Side-chain requirements for a minibinder against a plant EF-hand protein

A tryptophan, flanked by phenylalanines at the end of a helix, was the most distinctive residue of the site studied on this EF-hand domain-containing protein from Pentapetalae. Every structure and binding outcome described here came from computation, not experiment.

The target sequence was: MVHVDDFAGALVARFVTVWFPKLEVKVKVPVTEEQLLKIFQDCDKNKDGRLDKVELKEAFRVLGSRVPNIRACRAIHHCDNNLDGVISDQEMSHLISYALRHGYKVAY

The starting binder, a three-helix design of 85 residues, was: DNAVDRIEDLVTYVIDNVDKENIPFRAVVQEIALMLYKITQYAKLVTKILYYLDKIMIYGLNDKKKFKKLMKKILKAIKEFKANQ

In the starting model, the binder's second and third helices covered a hydrophobic face formed by the target's L11, V12, F15, W19 and F20. Its first and second helices met a basic region around the target's R66, R71, R74 and R101. Each mutant was made from the best design so far, and all substitutions refer to the binder.

The affinity of N2S+R6D+K38R was estimated to be higher than that of the starting design. Binder R6 had lain against the target's R101 and H102, whereas D6 formed a salt bridge with R71 and a hydrogen bond to H102. S2 reached target R101, and R38 bonded to its backbone. Replacing a positive charge with a negative one plausibly suited this basic region, although no substitution was tested alone. All three were carried forward.

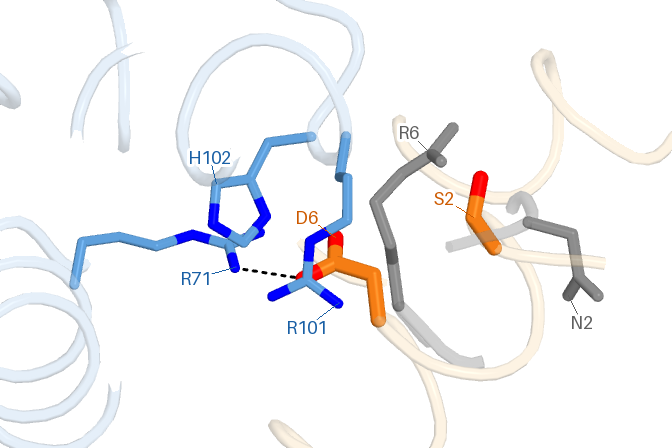
R6D and N2S beside target R71, R101 and H102, with old side chains in gray, new ones in orange and target residues in blue. Here and below, any dashes link polar atoms that lie close in one sampled model; the text counts only contacts that most of the models share.

For S2N+D6H+R38K, the computed verdict was reduced binding, and the mutant was discarded. Binder H6 hydrogen-bonded to the target's R101 and H102 but gave up the salt bridge with R71. N2 made no steady contact, and K38 bonded to the backbone of target G103 without the packing that arginine had provided.

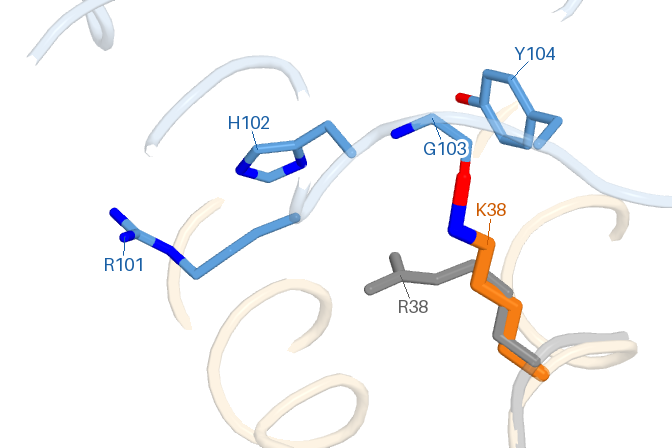
R38K with target R101, H102, G103 and Y104.

The modelled interface of D1S+Y13F+L50A was likely better than that of the best design so far. Binder F13 packed on the target's I70, C73 and R74 just as tyrosine had, and position 1 stayed out of contact. In the third helix, A50 retained target L11 but lost V12 and F15, while binder T47 gained L11. The contacts did not readily explain the gain. This mutant became the best design so far.

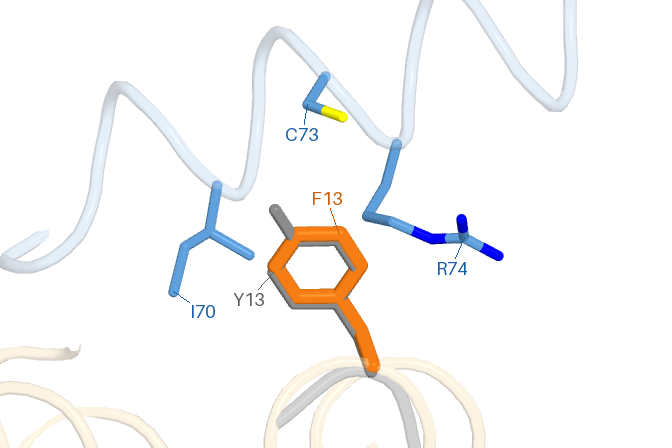
Y13F with target I70, C73 and R74.

Introducing L10E+A27K+L36R gave a far weaker predicted binder, for which no reliable complex could be modelled. Binder L10 had grazed the target's I70 and R71, A27 had lain against R66, and L36 against V12. A lysine beside an arginine, or a charge on a hydrophobic surface, could each have been costly.

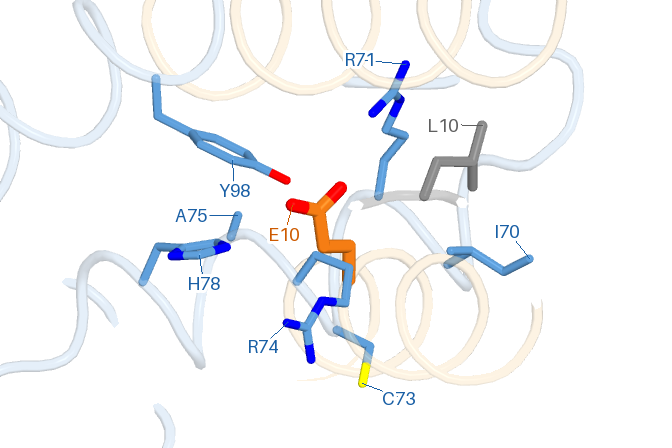
L10E, overlaid on the earlier pose, near target I70, R71 and R74.

Against the target, D9Q+F13V+A27F made for a much worse binder in the prediction. Binder D9 had paired with the target's R74 and H78, F13 had covered I70, C73 and R74, and A27 had met R66. None of the replacements held a steady contact. The binder shifted, losing the interactions of its D6 as Y37 and T40 reached target Y108.

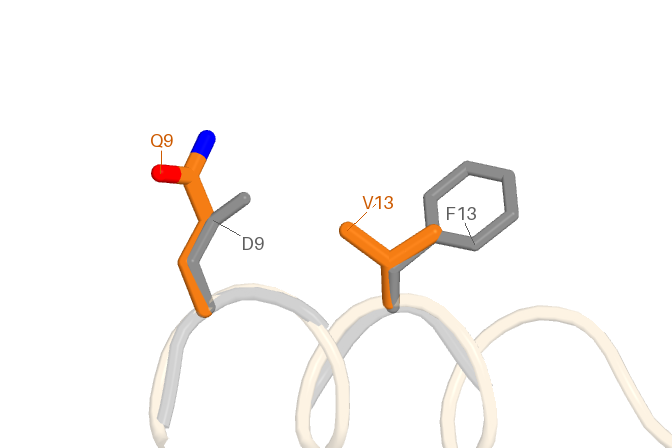
F13V and D9Q with the old binder overlaid on the new pose, where no target residue is near enough to be drawn.

D6E+R26F appeared, in the model, to hurt binding. The longer E6 formed a salt bridge with target R101 instead of R71 and lost the hydrogen bond to H102. F26 packed on target F20 as arginine had. Hydrogen bonds from binder D9 and Q30 also disappeared, suggesting that preserving the charge at position 6 did not guarantee the surrounding polar network.

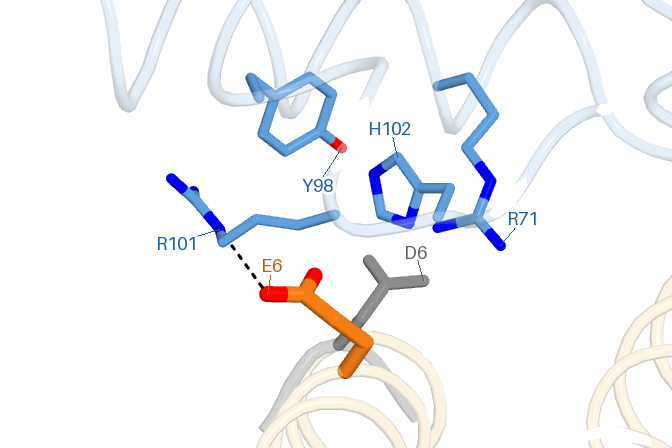
D6E with target R71, Y98, R101 and H102.

The affinity of A50L+D54E was estimated to be lower than that of the best design so far. Binder L50 regained the target's V12 and F15, but T47 left L11, and E54 merely rested on W19, to which aspartate had hydrogen-bonded. The added hydrophobic contact evidently did not compensate for the other changes.

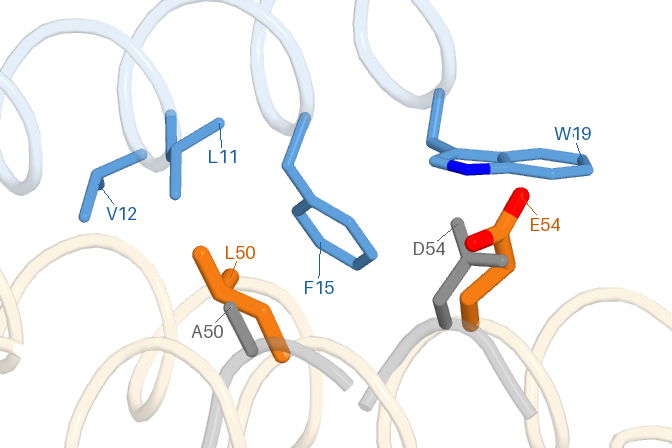
A50L and D54E with target L11, V12, F15 and W19.

The predicted verdict on D6L+P24Q was sharply reduced binding. Binder L6 still packed on the target's R101 and H102, but leucine could supply neither the salt bridge nor the hydrogen bond of aspartate. Q24 lost proline's marginal contact with target V67, and removing the proline may also have loosened the loop before the second helix.

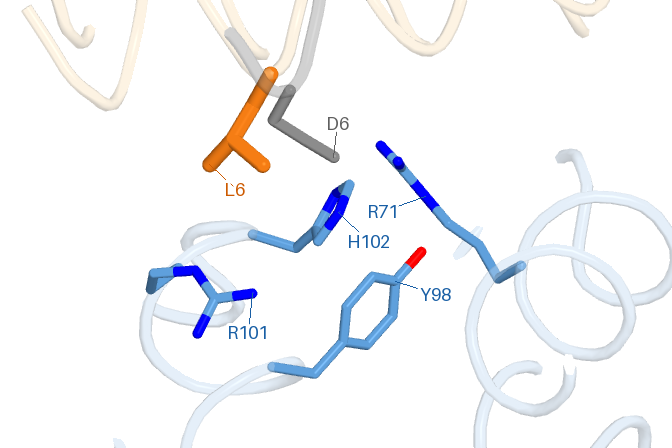
D6L with target R71, Y98, R101 and H102.

With A3D+M35E+M57R, the computed interface was likely far worse. Binder E35 gained a salt bridge with target R71 while D6 switched to R101, and D3 made no steady contact. Binder M57 had spanned the target's F15, W19 and F20, whereas R57 lost F15 and brought a charge to an aromatic cluster that was probably better served by methionine.

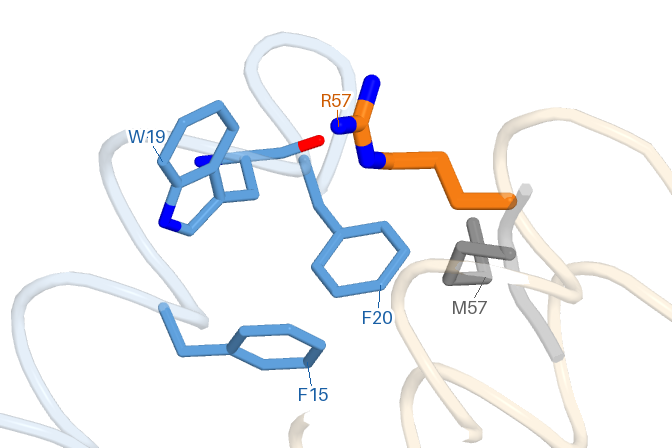
M57R with target F15, W19 and F20.

Substituting S2A+L53V+D54E left a weaker predicted binder. Binder A2 only brushed target R101, and the shorter V53 stayed on F15. E54 packed on the target's F15 and W19 but again lacked the hydrogen bond to the tryptophan, suggesting that aspartate had the more suitable reach.

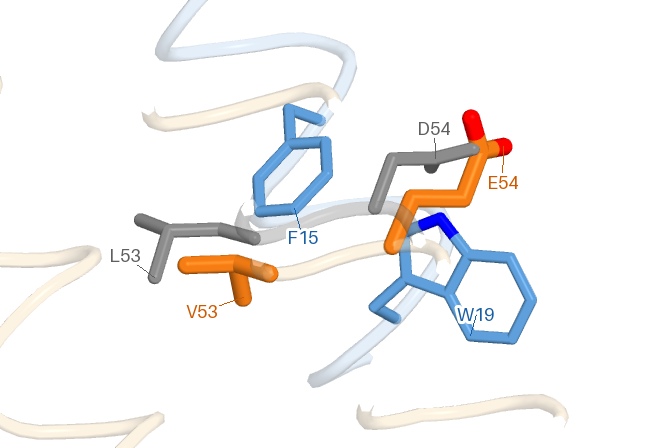
D54E and L53V with target F15 and W19.

Q30L+T40M made for a worse binder in the model. Binder L30 added target L23 to its contacts with F20 and R66 but could not hydrogen-bond to R66, and neighbouring V29 lost F20. M40 covered the target's A8 and G9 as threonine had, so its extra length found no new partner.

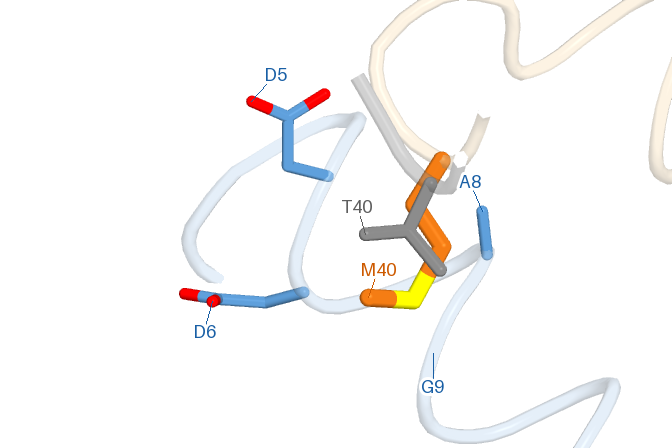
T40M with target D5, D6, A8 and G9.

I23T+Q30R seemed, by computation, to hurt binding. Binder T23 made new contacts with the target's V67, N69 and I70, and R30 bonded to the backbone of G64. However, R30 also placed a positive charge close to target R66, and binder D6 lost its hydrogen bond to H102. These costs may have outweighed the additions.

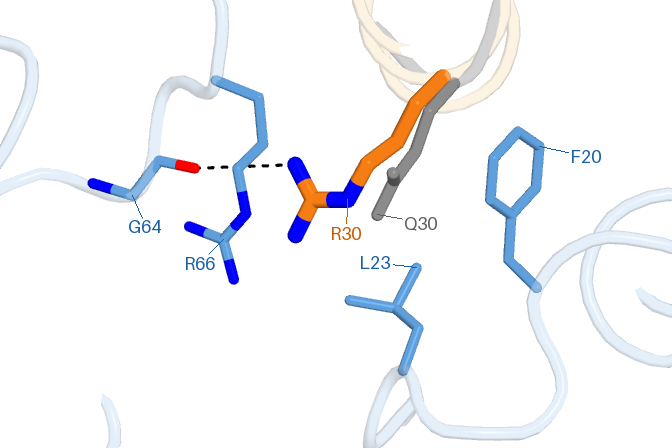
Q30R with target F20, L23, G64 and R66.

The affinity of A3K+P24A+L53K was estimated to be far lower, and no dependable pose emerged. Binder A3 and P24 had only skimmed the target's R101 and V67, while L53 had packed on F15. The lysines would have put positive charge beside an arginine and on a hydrophobic face, and the loop proline was again missing.

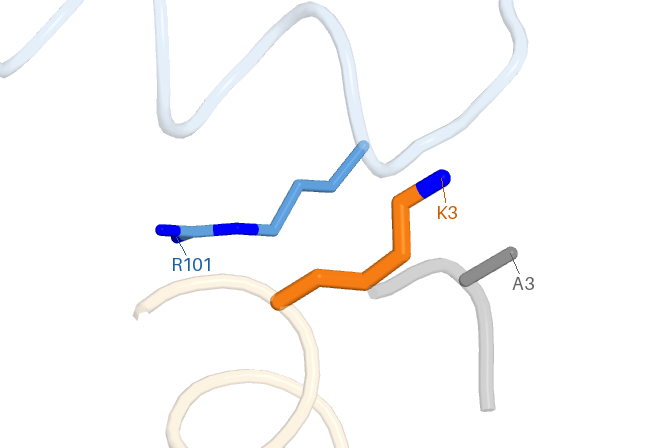
A3K, overlaid on the earlier pose, beside target R101.

The modelled verdict on S2N+D6E+F13Y was reduced binding. Binder N2 lost target R101, and E6 again paired with R101 instead of R71, this time keeping the hydrogen bond to H102. Y13 met the same target residues as phenylalanine, with no hydrogen bond to offset the likely cost of confining its hydroxyl.

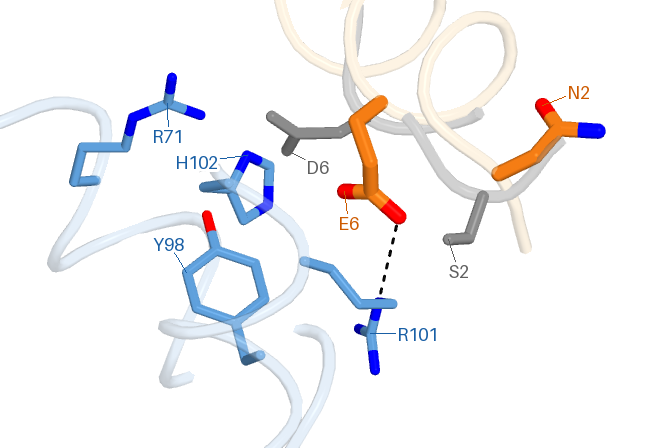
D6E and S2N with target R71, Y98, R101 and H102.

The predicted interface of Q30Y+L34R was likely better than that of the best design so far. Binder Y30 packed on the target's F20 and R66 without glutamine's hydrogen bond, its ring plausibly suiting both an aromatic and a guanidinium neighbour. L34 had made no steady contact, whereas R34 packed on target G103 and Y104 and hydrogen-bonded to Y104 and the H102 backbone. These gains apparently outweighed its proximity to target R71, which binder D6 left for R101. Both substitutions were carried forward.

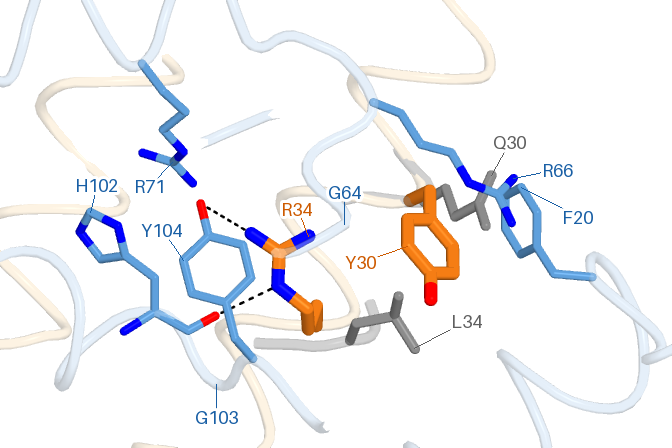
L34R and Q30Y with target F20, R66, R71, H102, G103 and Y104.

Introducing D6F+R26W+Y37N gave a far weaker predicted binder with no credible pose. The substitutions removed the acid that engaged the target's R101 and H102, the arginine that bonded to the W19 backbone, and the ring that covered V12 and A13. Their individual costs could not be separated.

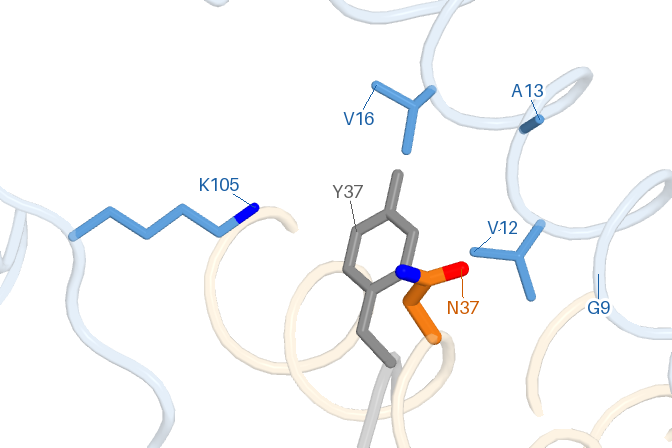
Y37N with target G9, V12, A13 and V16.

Against the target, S2W+A27S made for a much worse computed binder. Binder W2 packed on R101, which serine had only grazed, and S27 stayed against target R66. Hydrogen bonds from binder D6 to target H102 and from binder R34 to target Y104 were lost, but others formed, and the contacts hardly accounted for so large a decline.

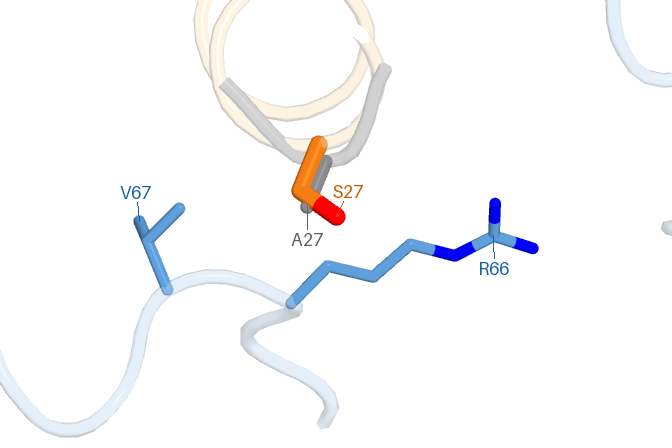
A27S with target R66 and V67.

L36F+T40M appeared in the prediction to hurt binding severely, leaving no trustworthy complex. Binder L36 had rested on target V12, and T40 on A8 and G9. Because T40M had preserved a pose in an earlier mutant, the bulkier F36 was the likelier cause, though this was not isolated.

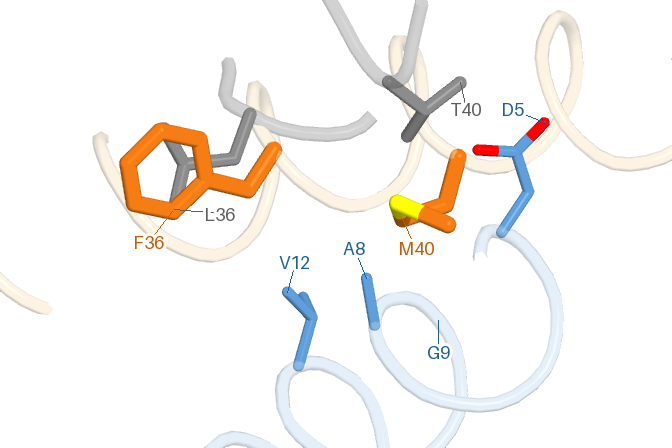
T40M and L36F with target D5, A8, G9 and V12.

The affinity of S2D+F13Y was estimated to be lower than that of the best design so far. Binder D2 touched target R101 without forming a salt bridge, and Y13 kept I70 and R74 but lost C73. The hydrogen bonds from binder D6 to target H102 and from binder R34 to target Y104 were again absent.

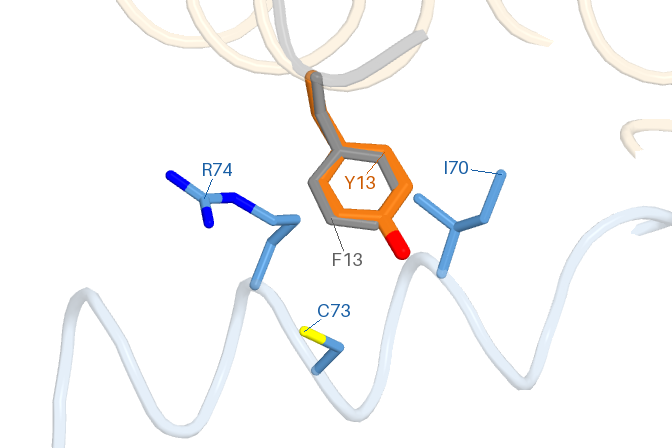
F13Y with target I70, C73 and R74.

The best design overall was therefore the Q30Y+L34R mutant, which differed from the start by D1S+N2S+R6D+Y13F+Q30Y+L34R+K38R+L50A. Its interface was modelled with confidence, and its predicted binding was far better than that of the starting design.

Its sequence was: SSAVDDIEDLVTFVIDNVDKENIPFRAVVYEIARMLYRITQYAKLVTKIAYYLDKIMIYGLNDKKKFKKLMKKILKAIKEFKANQ

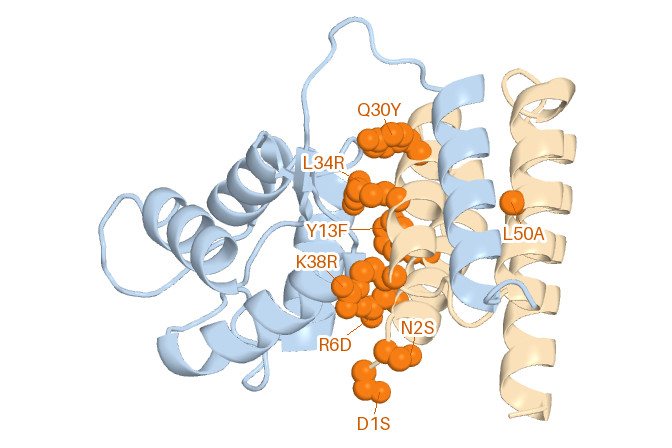
The final complex, with the target in pale blue, the binder in pale orange and the side chains that differ from the start as orange spheres.

Since substitutions were always combined, the preferences at single positions remained inferences. Along the target's basic region, the predictions favored aspartates at binder positions 6 and 9, facing R101 and H102 or R74 and H78, with binder E31 paired to target R71. They favored phenylalanine at 13 against target I70 and C73, alanine at 27 beside R66, and tyrosine at 30 between F20 and R66. Arginines at 34 and 38 suited the target stretch from R101 to Y104, where backbone and side-chain partners were within reach.

On the hydrophobic face, the predictions favored binder L36 and Y37 over target V12, a small residue at 50 beside L11, and L53 and M57 against the aromatic cluster, with D54 hydrogen-bonded to W19. They disfavored mutants that put charge at binder positions 36, 53 or 57, added bulk at 36 or 40, or placed positive side chains at 27 or 30 beside target R66. Designs that lengthened the acids at 6 or 54, made position 6 hydrophobic, or replaced binder S2 or P24 were also predicted to bind less well.